Substitutions in a nanobody against bacterial ATP synthase subunit delta

The target is bacterial ATP synthase subunit delta: MRDIRVATRYAGALLESAHELGVVDAVAESYAAVLAIVKDRRDLGIFIESPQVATQEKKDLLRNVFGEQVEPVLLHFFYLLLDKNRIENTGDIGEVFARLVEAERGVIRAQVVTAIDLPADLEEQLGARLNEITGKTVIMEKCVDHAVIGGVKVTLGDKVLDGTVRTNLDLLRKTLEKVPVR

The starting nanobody, numbered sequentially along its chain, is: EVQLVESGGGVVQPGGSLRLSCAASGFTLSSSYMYWYRQAAGIERELIAYILTDLYIDYVDSVKGRFTISRDNSENTMYLQMNSLRAEDTGLYYCARLLMDDDDDDDNDDAFHHWGQGTLVTVSS

Computed backbone of the complex, before any changes:
């Protein structure tokens, strides 16, 4: 739990800086790219998190590996994390930052489990319906499970839904209802 | 001056419901990252839920599906709807606001938040 408080603080600060510089989208893309590279190259993560490596060596590595690929404000943000001994929180910070940026864009994620693989036209109709119900942009994370009851199961991640959104999603499982229940 | 005032606590039977309120003054609640904590006797405060934006709300596993955060920006108030209450939910409930100043660079997380005084929730048969 302490890690979420740290992650929220640093992600919020990064977002404020990115807004002031007008580079929010570029920072979000840069951060996602860095996390993908570190996930693929475990040796980078081990080196950066090692207490045996001097801070300046870690900064030099970050500059050499990412310096041309990321926004300067993000590179300097990683230097700050190193100086504050928070580099181990980089993943959590990035997750919170990405979620904050998505929220500003009115983007939410939905897990969509269907009994059959959806044809493209039904997928578009479901996406359009989810957008209409939520009033937001919904990114569908799709999965097929032949055991699903009612032919479709939609969850907006593991997050709390307001009553209007949840009610409309329950009705969507019947595929034909447009009227909110509540 | 920044103040957070929790209310709505009380005594309730298992399976019952309560709605807690966190009234904020001295800052705009809708532009702040807000948290709910609880503290059972003899235990450290534990984070249970938080709201960073209206589209970014999360809960710890032990309360997920039973507790719901909301806020009313016109009243500058955050709420915690608690359903299906259990004996282990007994405790003093606090709301907190994340501080964004330079003094919060140490590992003591209690220095990061403005805290309310708490409201007591007792779940007993």
């Amino acid at each position: 739990m302490r890690d979420i408080r740290v992650a929220t603080r640093y992600a919020g600060a990064l977002l404020e800086s990115a807004h002031e510089l007008g580079v929010v989208d570029a920072v979000a893309e840069s951060y996602a790219a860095v996390l993908a590279i570190v996930k693929d190259r475990r040796d980078l993560g081990i080196f950066i998190e090692s207490p045996q490596v001097a801070t300046q060596e870690k900064k030099d590595l970050l500059r050499n590996v990412f310096g041309e690929q990321v926004e300067p404000v993000l590179l300097h943000f990683f230097y700050l994390l190193l100086d504050k001994n928070r580099i181990e929180n980089t993943g959590d910070i990035g997750e919170v930052f990405a979620r904050l940026v998505e929220a500003e864009r009115g983007v939410i994620r939905a897990q969509v489990v269907t009994a059959i693989d959806l044809p493209a036209d039904l997928e578009e109709q479901l996406g359009a319906r989810l957008n209409e119900i939520t009033g937001k942009t919904v990114i569908m994370e799709k999965c097929v499970d032949h055991a699903v009851i009612g032919g479709v199961k939609v969850t907006l991640g593991d997050k709390v839904l307001d009553g209007t959104v949840r009610t409309n999603l329950d009705l969507l499982r019947k595929t034909l209802e447009k009227v909110p229940v509540r | 001056e920044v103040q957070l005032v929790e209310s709505g606590g009380g005594v309730v039977q298992p399976g019952g419901s309560l709605r807690l309120s966190c009234a904020a003054s001295g800052f705009t609640l809708s532009s702040s990252y807000m948290y709910w904590y609880r503290q059972a006797a003899g235990i450290e405060r534990e984070l249970i839920a938080y709201i960073l934006t209206d589209l970014y709300i999360d809960y710890v596993d032990s309360v997920k599906g039973r507790f719901t955060i909301s806020r009313d920006n016109s009243e500058n108030t955050m709420y915690l709807q608690m359903n299906s209450l259990r004996a282990e939910d007994t405790g003093l409930y606090y709301c907190a606001r994340l501080l964004m100043d330079d003094d919060d660079d140490d590992d003591n997380d209690d220095a990061f938040h403005h805290w309310g005084q708490g409201t007591l929730v007792t779940v007993s048969s």

All structures and binding effects described here are predicted by computation; none is measured.

Does L99P+F112W make this nanobody a better or a worse binder?

Result: A better binder, as predicted. In CDR3, F112 rests against target R9, whereas W112 also reaches target R5 and V6. Binder L99 only grazes R9, and proline there makes no lasting contact. The broader ring plausibly covers more of the target helix, though the proline may help shape the loop, so neither gets sole credit. This variant becomes the parent sequence.

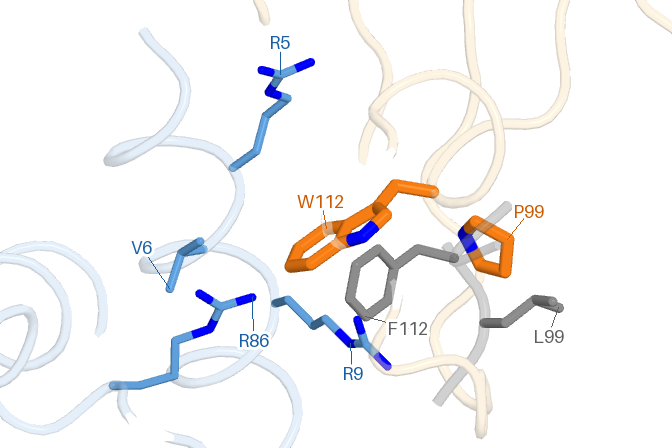
L99P+F112W with target R5, V6, R9 and R86; old side chains are gray, new ones orange and target residues blue. In every panel, a dashed line is a polar contact in that particular model; a bond that most other predictions lack is treated as absent in the text.

What is your best estimate: does L52V+T53I strengthen, weaken or preserve binding?

Result: It weakens binding greatly, by this estimate. In the parent's CDR2, L52 lies against target T8 and L100, and T53 against target A103. The variant cannot be placed reliably on the target. Valine may be too short or isoleucine too bulky, but their effects cannot be separated, and both are dropped.

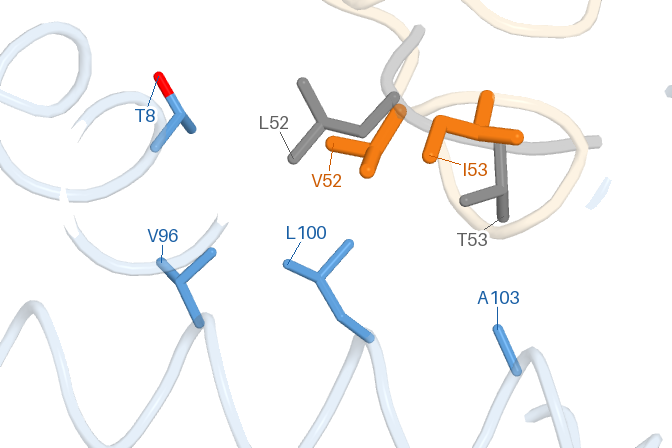
L52V+T53I with target T8, V96, L100 and A103.

Is the I57Q variant predicted to be the better binder?

Result: No, it is predicted comparable. Binder I57 skims target R99, G157 and K159, while glutamine settles against target D158. Elsewhere, binder L47 shifts from target M1 to I4, and binder L98 and M100 lose touch with target T8 and G12, respectively. Gains and losses may cancel, and I57 stays.

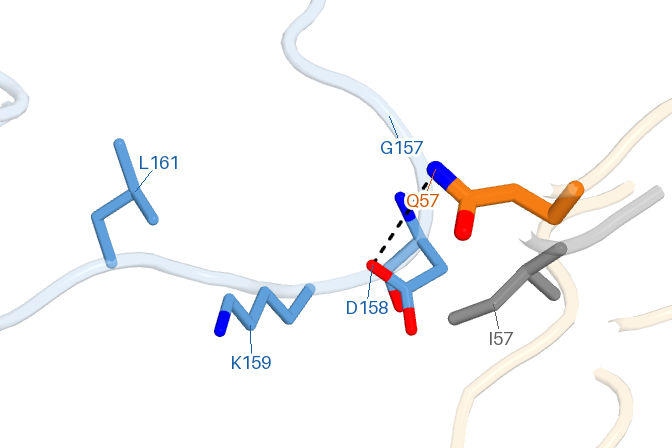
I57Q with target G157, D158, K159 and L161.

Would you expect Y33P to hold the target more firmly than the parent sequence does?

Result: No, far less firmly in the model. Y33 in CDR1 lies across target T8, G12 and L100, and with proline no dependable binding arrangement emerges. Glycine leaves room on a helix for a large ring to approach; proline probably forfeits that fit and may distort the binder's backbone. Y33 is kept.

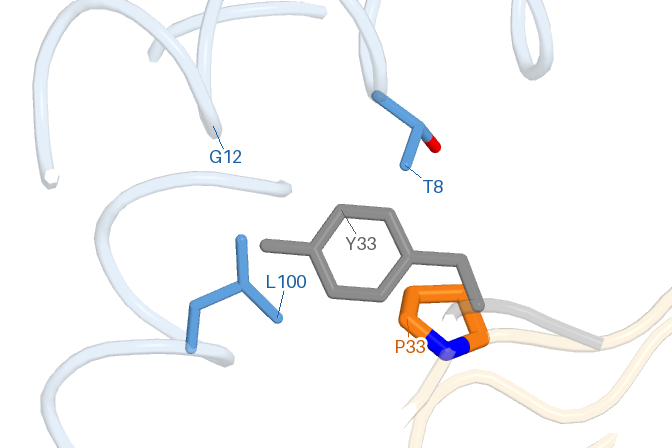
Y33P with target T8, G12 and L100.

Does D107S improve binding to the target?

Result: No, the prediction is roughly neutral. Binder D107 forms a salt bridge with target R86, and serine has no stable partner. Binder D101 gains a backbone hydrogen bond to target R9, while M100 leaves target G12. The salt bridge seems dispensable, or its loss is offset. The parent sequence stands.

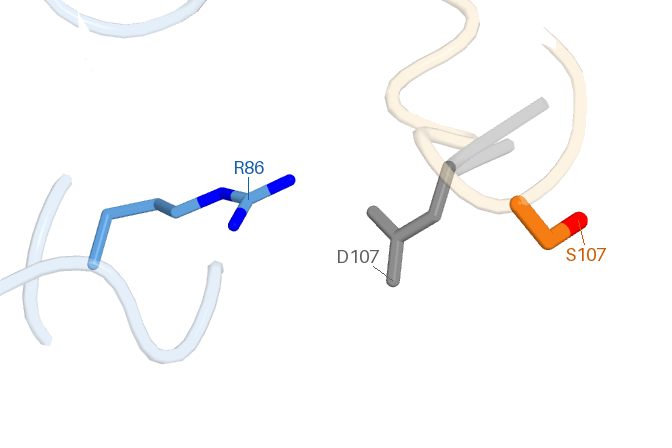
D107S with target R86.

Gain, loss or no change from Y59E?

Result: A large predicted loss. Binder Y59 has no consistent target contact, yet the variant finds no convincing placement, so the contacts do not explain this. Another negative charge near target D158 may be unfavorable. Y59 stays.

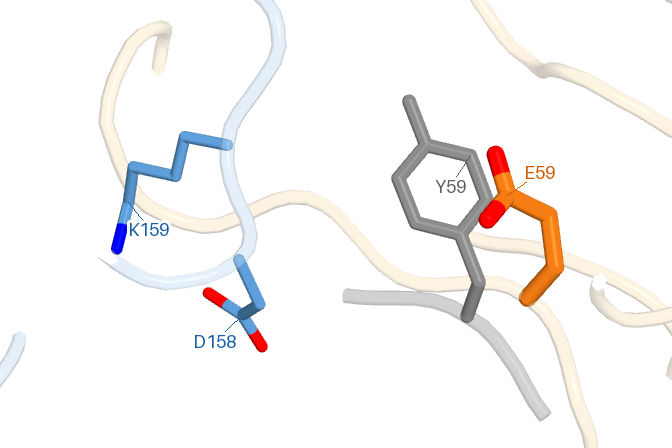
Y59E with target D158 and K159.

How would you assess D109P: a better binder or a worse one?

Result: A better binder, by prediction. D109 in CDR3 both leans on target R5 and forms a salt bridge with it. Proline keeps the close contact without the charge, and binder T53 loses its contact with target A103. The contacts alone suggest no gain, so proline may instead steady the loop in a useful shape. D109P joins the parent sequence.

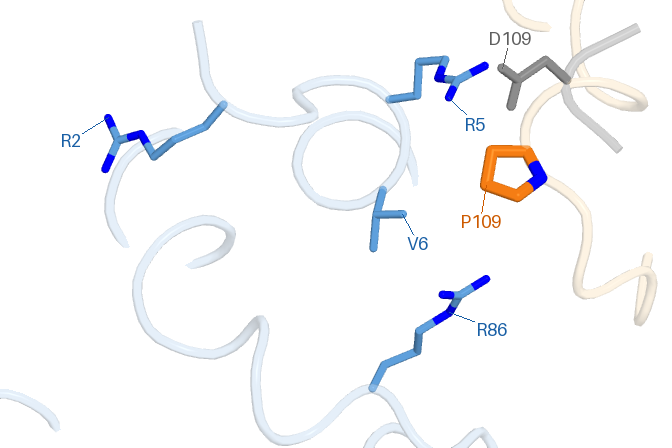
D109P with target R2, R5, V6 and R86.

Would you estimate that H113F strengthens, weakens or preserves binding?

Result: It strengthens binding, by this estimate. Both rings sit against target R5, while binder Y50 and V60 let go of target M1. The more hydrophobic phenylalanine may better suit arginine's carbon chain, or offer its positive charge a better aromatic face. H113F is carried forward.

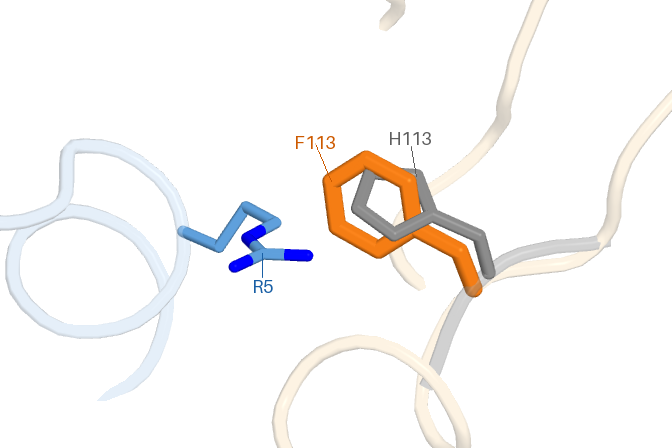
H113F with target R5.

Is I57Y predicted to bind better than this new parent?

Result: No, predicted comparable. Where isoleucine brushes target R99, tyrosine meets target D158, as binder Y59 now does too. However, binder D58 loses its salt bridge to target R99. This looks like an even trade, and I57 remains.

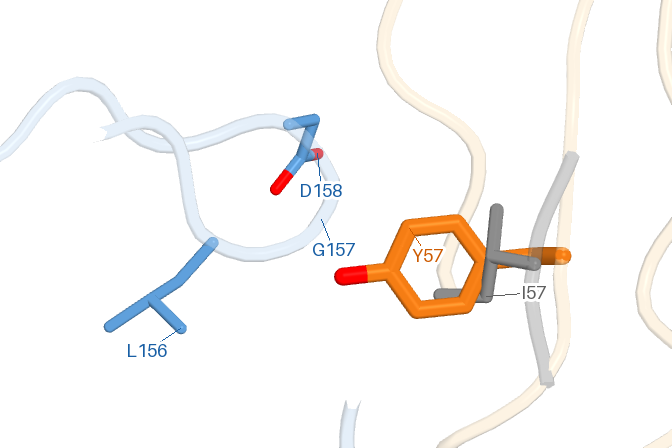
I57Y with target L156, G157 and D158.

Do you think Y35L+F113W leaves the target more firmly bound?

Result: No, much less firmly, as computed. Binder Y35 touches target I4 and hydrogen-bonds to target T8, whereas leucine scarcely reaches target R5. Binder W113 loses the hold F113 has on R5. Binder L98 and M100 also release target R9, and D107 loses a backbone hydrogen bond to target R86, although D106 gains a hydrogen bond to target Y10. Either the missing tyrosine or the oversized ring could be responsible, and neither substitution is kept.

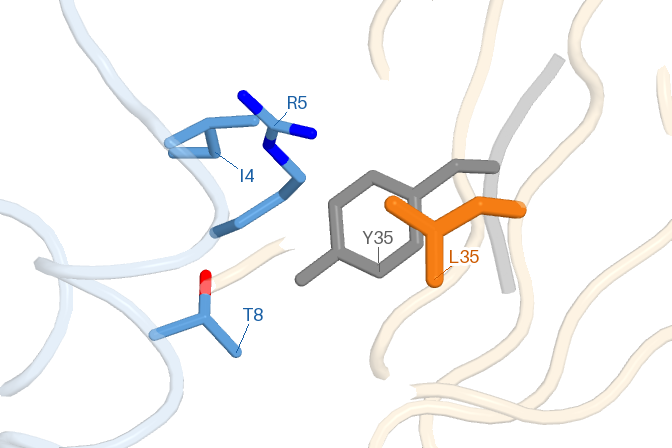
Y35L with target I4, R5 and T8.

Does Y59R+D110E improve binding?

Result: No, it is modelled as roughly neutral. Binder Y59 grazes target D158, and arginine only adds faint contact with target T155 and G157. Binder E110 gives up D110's salt bridge to target R5, and the bridge from binder D58 to target R99 also goes. These charge pairs may matter little, unless the arginine compensates. The parent is unchanged.

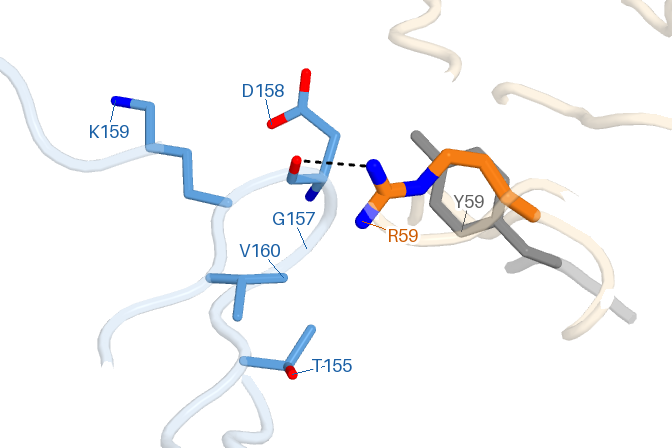
Y59R with target T155, G157, D158, K159 and V160.

Gain, loss or no change from Y56F?

Result: No appreciable change is predicted. Either ring nestles against target V96, R99 and L100, suggesting that this largely hydrophobic patch needs the hydroxyl very little. Y56 stays.

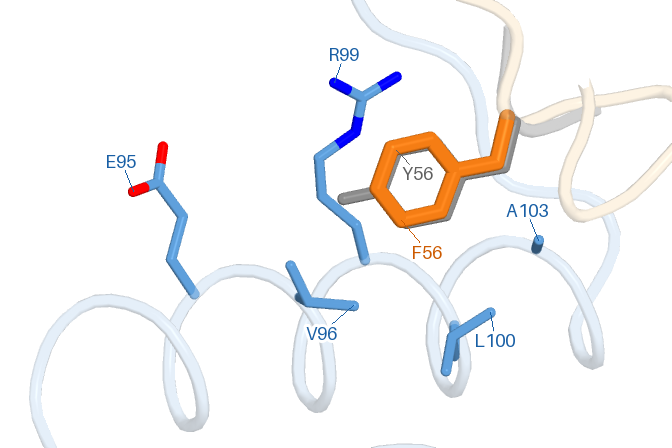
Y56F with target E95, V96, R99, L100 and A103.

Does Y56F+M100L make a better or a worse binder?

Result: Neither; predicted binding stays comparable. Binder F56 again keeps the tyrosine's contacts. Leucine at binder position 100 retains methionine's contacts with target R9 and G12 and adds target E16, perhaps to little effect because a charged residue offers leucine little. Neither substitution is adopted.

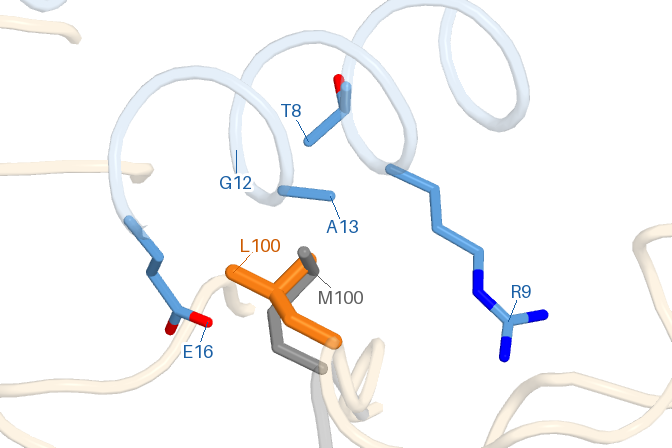
M100L with target T8, R9, G12, A13 and E16.

What is your estimate for M100S: is binding strengthened, weakened or preserved?

Result: Preserved, by this estimate. The small, polar serine loses methionine's contacts with target R9 and G12 and forms no steady replacements. Since leucine is also tolerated, this side chain probably contributes little. The parent keeps M100.

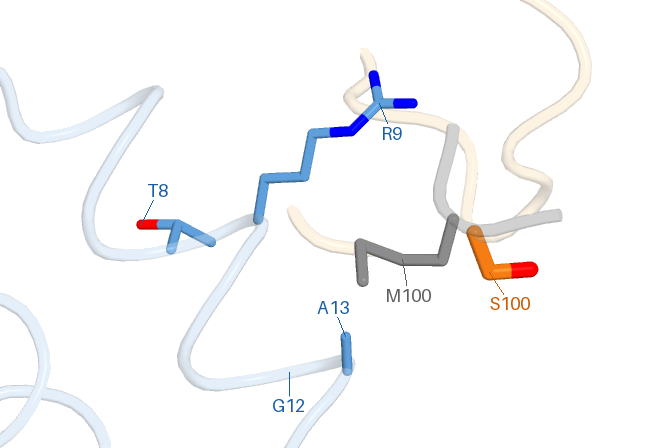
M100S with target T8, R9, G12 and A13.

Is the D110P variant predicted to be the better binder?

Result: No, predicted far worse. Binder D110 forms a salt bridge with target R5, and the variant yields no trustworthy complex. The variant containing D110E loses that bridge without evident cost, so a likelier cause is that a proline directly after P109 forces an unsuitable bend in CDR3. D110 stays.

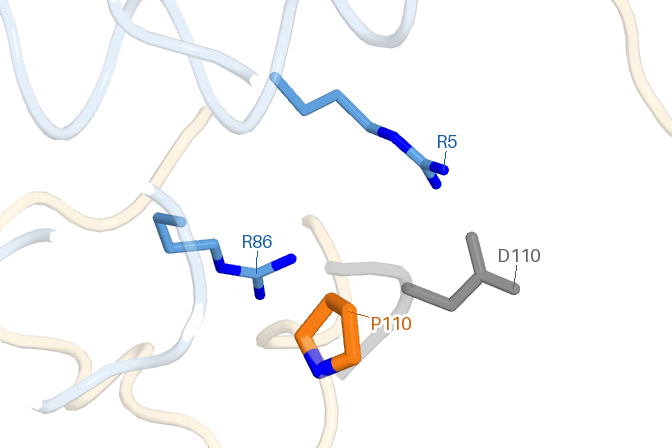
D110P, overlaid on the parent's pose, with target R5 and R86.

Would you expect Y35R to grip the target more firmly than the parent sequence?

Result: No, far less firmly, according to the prediction. Tyrosine contacts target I4 and hydrogen-bonds to target T8; with arginine, the binder's position becomes uncertain. A flexible, positive side chain may replace the ring poorly, especially near target R5. Together with the variant containing Y35L, this suggests that the tyrosine's fit matters, and it is retained.

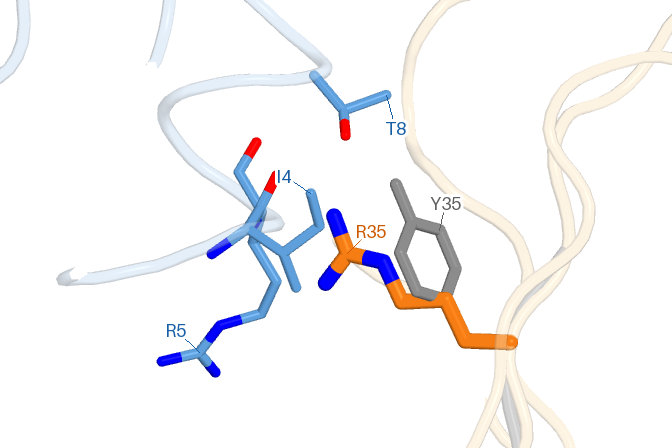
Y35R, overlaid on the parent's pose, with target I4, R5 and T8.

The best design overall carries L99P+D109P+F112W+H113F. It is predicted to bind far better than the starting nanobody, with a confidently modelled interface: EVQLVESGGGVVQPGGSLRLSCAASGFTLSSSYMYWYRQAAGIERELIAYILTDLYIDYVDSVKGRFTISRDNSENTMYLQMNSLRAEDTGLYYCARLPMDDDDDDDNPDAWFHWGQGTLVTVSS

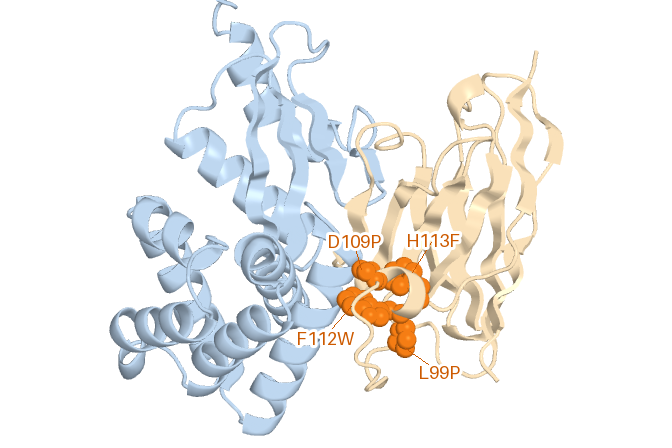
The whole final complex, with the target pale blue, the binder pale orange and side chains that differ from the start as orange spheres.

What, then, does this target want? Around target R5, V6 and R9, the predictions favor aromatic rings on a probably stiffer CDR3: W112 (tested only together with P99), F113 and P109. They favor keeping binder Y33 against target T8, G12 and L100, and binder Y35 against target I4 and T8. In CDR2, they favor the L52 and T53 pair and accept tyrosine or phenylalanine at 56. Binder L55 contacts target A103, G106, I108 and K136, but its importance is untested.

Binder positions 57, 100 and 107 tolerate the substitutions tried, and individual salt bridges appear less valuable than close fit. The predictions disfavor proline at 33 or 110, arginine at 35, glutamate at 59, and the combinations L52V+T53I and Y35L+F113W.